# Editing a minibinder against a Verrucomicrobiota aspartyl protease

Target, an aspartyl protease from Verrucomicrobiota (possibly one domain of it): MNTDKDSAAKPQPERGHSCPQQRASDPMTTRIRVQNWLDAELIAVGSRKEKPRAVEIDALVDTGAVKFYLKSSVIRQLGLRPIGEIKSRTMSDRAEMRKVFSPVSLEIQGRTGRFDVVEVPDSIPNIVGQIPLEDMDWVVDCRNQKLIPNPEHKHGELSDEF

Starting binder: NKNVDKGFKILKKLLKRILSSYSSELSEDSIKDSKKYMKKLLKKFRKKHAGKLKGDENDEEFEEIILDVGDMVLEFYSEIMRRRR

A model of the two together, with the target as the first chain:
Amino acid sequence: MNTDKDSAAKPQPERGHSCPQQRASDPMTTRIRVQNWLDAELIAVGSRKEKPRAVEIDALVDTGAVKFYLKSSVIRQLGLRPIGEIKSRTMSDRAEMRKVFSPVSLEIQGRTGRFDVVEVPDSIPNIVGQIPLEDMDWVVDCRNQKLIPNPEHKHGELSDEF
Amino acid sequence: NKNVDKGFKILKKLLKRILSSYSSELSEDSIKDSKKYMKKLLKKFRKKHAGKLKGDENDEEFEEIILDVGDMVLEFYSEIMRRRR
């Protein structure tokens, strides 16, 4: 039984999870701007005259979550429409169906992307998961509790395909 | 009906914008199928609103029509996203 280097299954958390510091004492949040994508499209073709419905709010940065999640109240404020459902286990370790809503334009620190929204109850924070972070090429700096540009991508290799 | 004609033009513009925005991420067959789906949605729009008569146009009717435009745009968007994979 010996020094299997794999047995150095060190207590290190799994890769892609939230920072241990973040979990223990200081959850990382970031300011986000969220805009109804359909409103903006209707403006672009001259149909809508009012500004796109939009909010500027805080969201938890959680690399252990996959998608983009918004509270029910925020979804209503933005006027998003249901487009489907997905199974989710993150909340209670039970498989639950969660509603998916029409896409938003999401801006974090000047980078933007378009994402469908998974609804969570108002008791759960808004969450930016790994898909939006990767799409915008953000990296979590655990020590400084910041989203920083991916230092490995000097040539603007952002995957912000429209 | 003027509201229906306006709504049809808006829907067509939006569907074309969406397809154009994602065409580089789609195969030729997917683009062809998406154009067929676009035509199907435009026909569905005309059929759904065929009973709206000239002279009954009002703002509430137009709002109803624009809601349907939005729903069909989202339906098309979802179909395009499925085809990207």

Every structure and binding verdict here came from a computed prediction of the interface, not from measurement.

## Around the target's Trp37 and Arg81

The first candidate changed the binder's isoleucine 18 to tyrosine and aspartate 71 to glutamate. For predicted binding, the pair was strongly detrimental. Ile18, in helix 1, had rested against the target's Trp37, while Asp71, in helix 3, had formed a salt bridge with its Arg81. The candidate could not be placed reliably, so contacts offered no explanation.

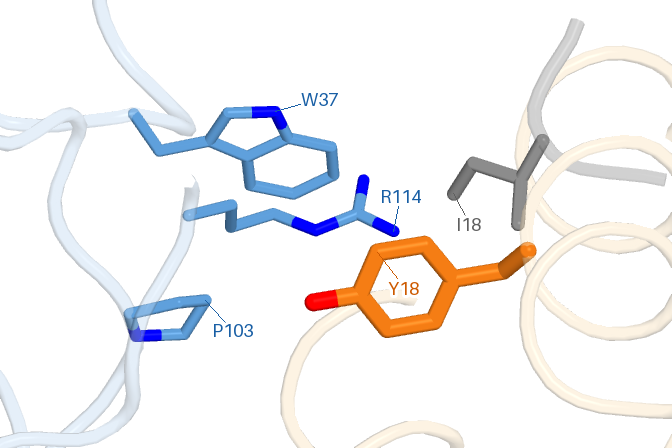
Isoleucine 18 to tyrosine near Trp37, Pro103 and Arg114, with the old side chain gray, the new one orange and target residues blue. Throughout, dashed lines are the polar contacts of just the one model drawn; the text counts only contacts that most of the models share.

Against the unchanged baseline, isoleucine 18 to threonine with glycine 70 to glutamate raised predicted affinity. Thr18 only grazed the target's Trp37. Gly70 had hardly reached the target, but Glu70 lay against its Leu38 and Leu42 and paired with Arg81. Glutamate's hydrocarbon stem and charged tip plausibly suited that mixed surface, although neither edit was tested alone. Both entered the baseline.

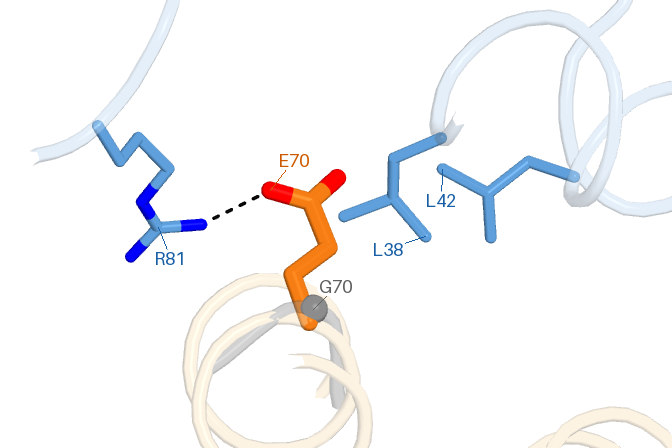
Glycine 70 to glutamate, with the target's Leu38, Leu42 and Arg81.

## Around the target's Val45 and Pro103

Isoleucine 10 to tryptophan with arginine 17 to glutamine appeared to impair predicted binding severely. Ile10 had touched the target's Ser47, whereas Trp10 spread across Val45, Gly46 and Ser47 and hydrogen-bonded to the Val45 backbone. Neutral Gln17, however, gave up arginine's salt bridge to the target's Glu41. The lost charge pair may have outweighed the added surface, and the baseline stood.

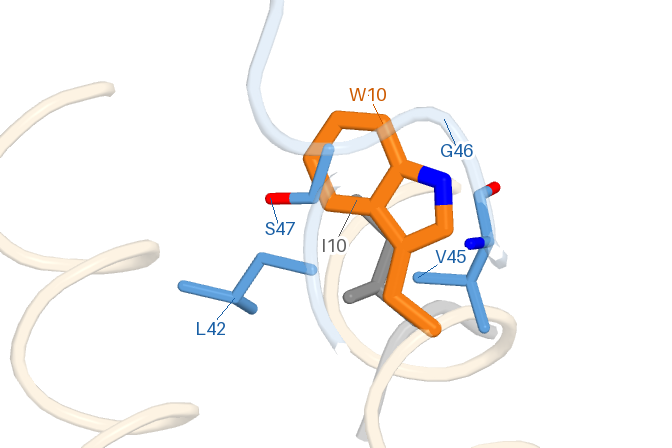
Isoleucine 10 to tryptophan, with the target's Leu42, Val45, Gly46 and Ser47.

With isoleucine 10 to valine and tyrosine 77 to isoleucine included, the binder was expected to outbind the baseline. Val10 merely brushed the target's Val45 and Ser47. In helix 3, Ile77 kept tyrosine's contact with the target's Pro103 but lost its hydrogen bond to Asp116. The binder's Tyr22 now bonded to Asp116, Glu25 paired with the target's Arg114, and Ser78 bonded to the backbone of its Ile83, while Glu70 lost its salt bridge. Removing the ring may have let these neighbors settle closer. Both edits were kept.

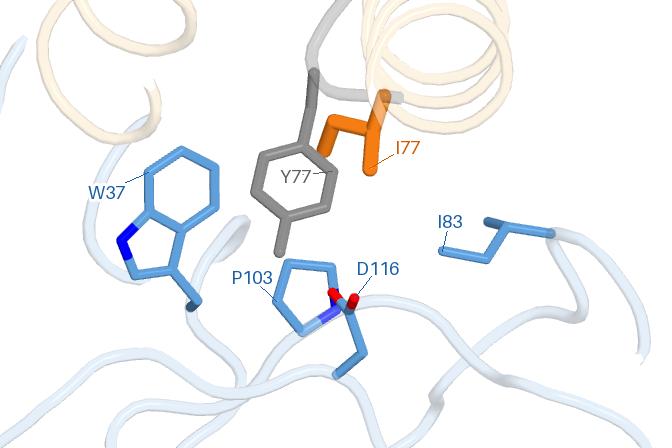
Tyrosine 77 to isoleucine, with the target's Trp37, Ile83, Pro103 and Asp116.

## Along helices 1 and 3

The candidate carrying leucine 74 to tryptophan and arginine 84 to asparagine looked like a large step backward in the predictions. Leu74 had sat against the target's Leu38, Arg81 and Ile83. Trp74 kept only Arg81 of these, adding contact and a backbone hydrogen bond with Pro82. Asn84, in a binder loop, lost arginine's salt bridge to the target's Asp116, and Ser78 lost its hydrogen bond. Excess bulk or the missing charge could have been responsible, and neither edit was retained.

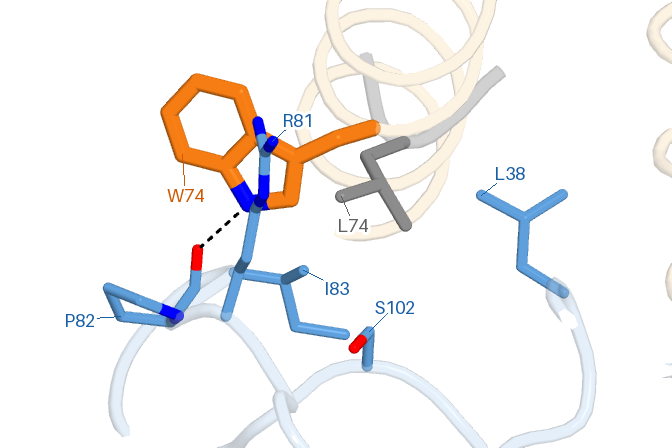
Leucine 74 to tryptophan, with the target's Leu38, Arg81, Pro82, Ile83 and Ser102.

For modelled binding, leucine 14 to arginine with methionine 81 to glycine was highly detrimental. Leu14 had leaned on the target's Glu41 and Val45, and Met81 on its Ile83 and Val100. No trustworthy placement emerged, but removing hydrophobic side chains from both helices was a plausible cause. The baseline stayed.

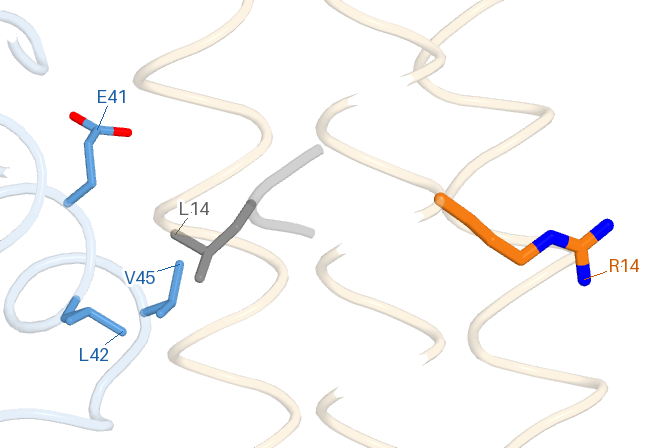
Leucine 14 to arginine, laid onto the earlier design's pose, with the target's Glu41, Leu42 and Val45.

Relative to that baseline, serine 24 to leucine with aspartate 71 to glutamate sharply lowered predicted affinity. Neither residue at position 24 engaged the target consistently, and Glu71 preserved the salt bridge to its Arg81. Contact with the target's Ile83 passed from the binder's Leu74 to Ile77. These small changes did not explain the drop, and both edits were discarded.

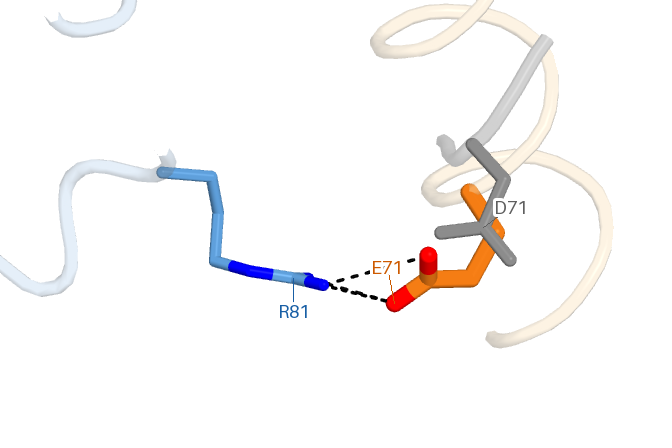
Aspartate 71 to glutamate, with the target's Arg81.

Leucine 14 to valine with arginine 17 to tyrosine appeared to weaken computed binding greatly. Val14 left the target's Glu41 and Val45 for Trp37. Tyr17 lay against Trp37 and Glu41 but could form no salt bridge. The binder moved on the target, gaining some contacts while Ser21 and Tyr22 lost their hydrogen bonds to the target's Arg114. The original pair had probably helped hold helix 1 in register, and it stayed in the baseline.

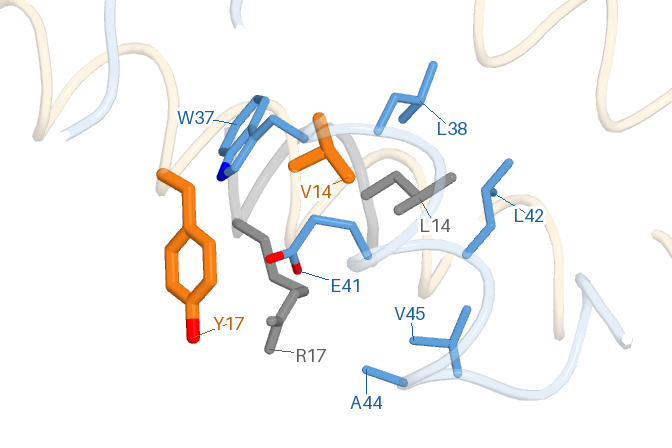
Leucine 14 to valine and arginine 17 to tyrosine, with the target's Trp37, Leu38, Glu41, Leu42, Ala44 and Val45.

## Helix 3 beside the target's Leu38 and Ile83

Carrying leucine 74 to isoleucine and arginine 83 to leucine, the binder was predicted to outperform the baseline. Ile74 kept the target's Leu38 and Arg81 but released its Ile83, which the binder's Ile77 and Ser78 then covered. The binder's own position 83 had no lasting contact before or after. Isoleucine's branching close to the backbone may have seated the helix better, though the edits were not separated. Both were carried forward.

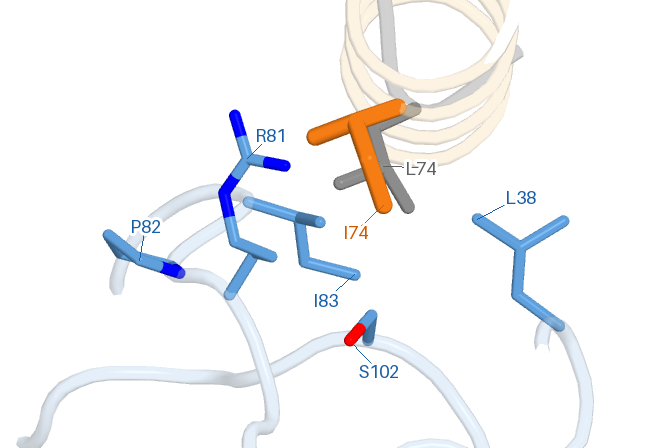
Leucine 74 to isoleucine, with the target's Leu38, Arg81, Pro82, Ile83 and Ser102.

The candidate with glutamate 70 to aspartate and isoleucine 77 to leucine looked like a step backward for predicted binding. Shorter Asp70 paired with the target's Arg81 but no longer lay against Leu38 and Leu42. Leu77 kept the target's Pro103 and lost Ile83. A salt bridge apparently did not repay the lost hydrophobic contact, and the baseline held.

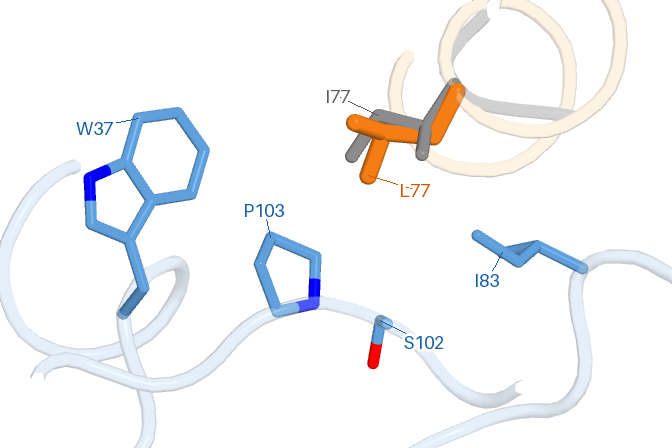
Isoleucine 77 to leucine, with the target's Trp37, Ile83, Ser102 and Pro103.

For expected binding, aspartate 5 to glutamate with isoleucine 74 to leucine was very detrimental. Position 5 stayed clear of the target. Leu74 met the target's Leu38 and Arg81 as isoleucine had, but the binder's Ser78 stopped resting against the target's Ile83. This again suggested a preference for isoleucine, although the contacts barely accounted for so large a loss. Neither edit was kept.

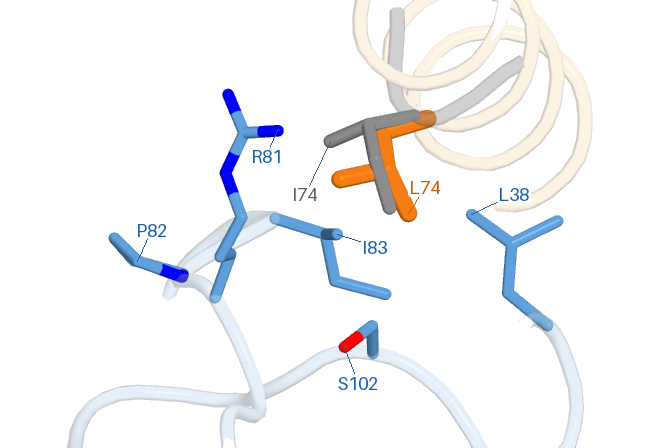
Isoleucine 74 to leucine, with the target's Leu38, Arg81, Pro82, Ile83 and Ser102.

## Around the target's Arg114, Asp116 and Ser47

Compared with the baseline, glutamate 25 to methionine with arginine 84 to leucine greatly reduced predicted affinity. Glu25 had paired with the target's Arg114, and Arg84 with its Asp116, but neither nonpolar replacement held any contact. The binder's Thr18 and Val73 also slipped off the target's Trp37 and Leu38, respectively. This charged patch seemed to need complementary charges, and the baseline kept them.

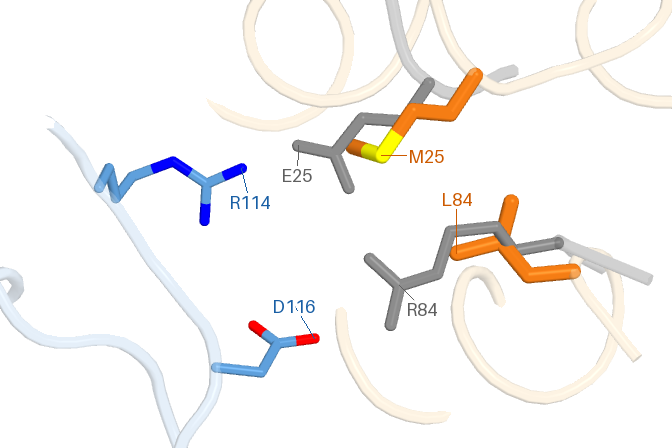
Glutamate 25 to methionine and arginine 84 to leucine, with the target's Arg114 and Asp116.

Leucine 14 to proline with tyrosine 22 to phenylalanine appeared to damage modelled binding badly. Leu14 had rested on the target's Glu41, Leu42 and Val45, while Tyr22 had hydrogen-bonded to its Arg114 and Asp116. The binder now docked differently, with Pro14 at the target's Gly64 and Phe22 at its Leu60. Proline disrupts helices and phenylalanine lacks tyrosine's hydroxyl, so either could have contributed. Both were dropped.

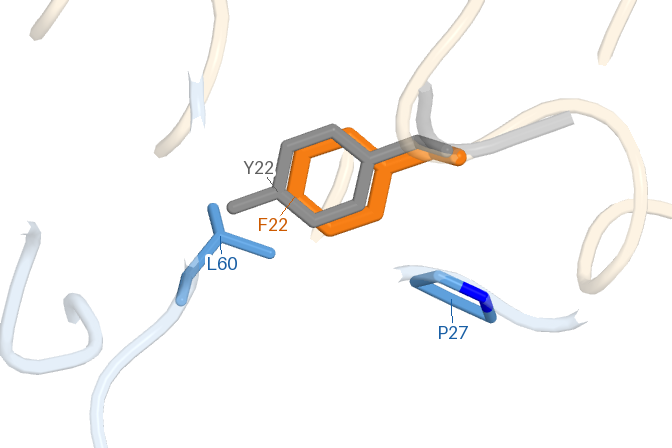
Tyrosine 22 to phenylalanine, with the old binder laid onto the new pose beside the target's Pro27 and Leu60.

With glutamate 25 to tyrosine and aspartate 71 to glutamate included, the binder was expected to fall far below the baseline. Tyr25 only skimmed the target's Arg114 where glutamate had formed a salt bridge. The binder's Ser21 also lost a hydrogen bond to Arg114, and Thr18 left the target's Trp37. Glu71 still paired with the target's Arg81, yet every candidate carrying it had fared poorly, so either edit could have been costly. The baseline remained.

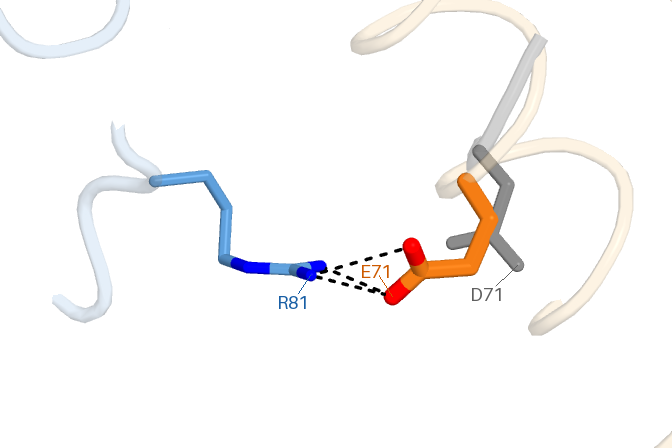
Aspartate 71 to glutamate, shown beside the target's Arg81.

The candidate with tyrosine 37 to glutamate and phenylalanine 62 to tyrosine looked like a wash in the predictions. The binder's position 37, in helix 2, never engaged the target. Tyr62, in helix 3, just reached the target's Ser47, where phenylalanine had made no consistent contact. Both positions seemed peripheral, and the edits were not adopted.

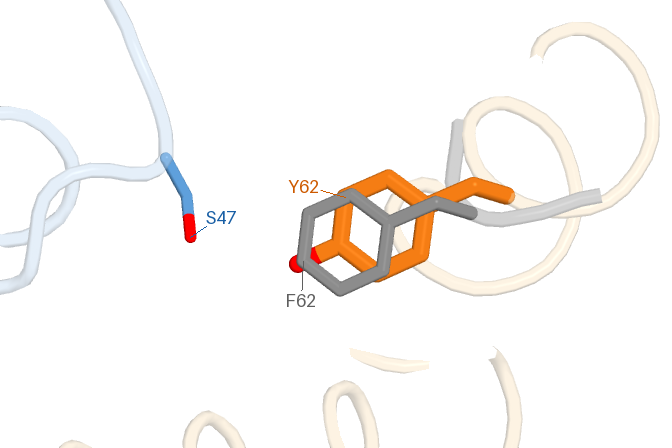
Phenylalanine 62 to tyrosine, with the target's Ser47.

## The whole interface

The best design combined isoleucine 10 to valine, isoleucine 18 to threonine, glycine 70 to glutamate, leucine 74 to isoleucine, tyrosine 77 to isoleucine and arginine 83 to leucine. It was predicted to bind far better than the start, with a confidently modelled interface.

Final binder: NKNVDKGFKVLKKLLKRTLSSYSSELSEDSIKDSKKYMKKLLKKFRKKHAGKLKGDENDEEFEEIILDVEDMVIEFISEIMRLRR

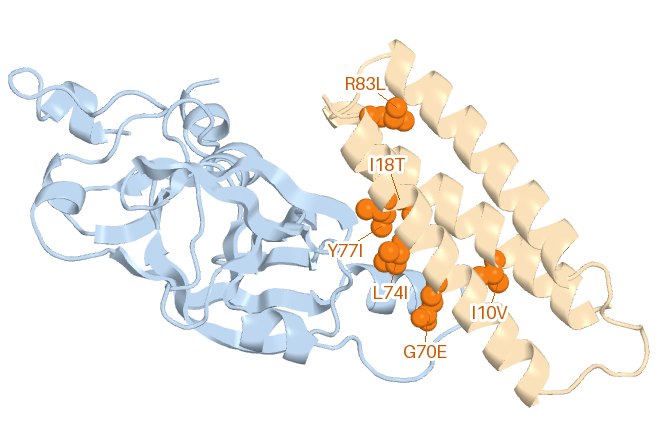
The final complex, with the target pale blue, the binder pale orange and side chains that differ from the start as orange spheres.

Because the edits came in pairs, preferences at single positions remained inferences. In helix 1, the predictions favored hydrophobic Leu14 against the target's Leu42 and Val45, positive Arg17 opposite its Glu41, and small Thr18 at its Trp37. The target's Arg114 and Asp116 were best met by hydrogen bonds from Ser21 and Tyr22 and opposite charges from Glu25 and Arg84.

In helix 3, the predictions favored long Glu70 across the target's Leu38 and Leu42 and short, acidic Asp71 at its Arg81. They also favored branched Val73 and Ile74 at the target's Leu38, Ile77 at its Pro103, and Ser78 and Met81 along the strand bearing its Ile83. They argued against large aromatics at binder positions 10, 18 and 74, proline in helix 1, glutamate at position 71, and neutralizing Arg17, Glu25 or Arg84.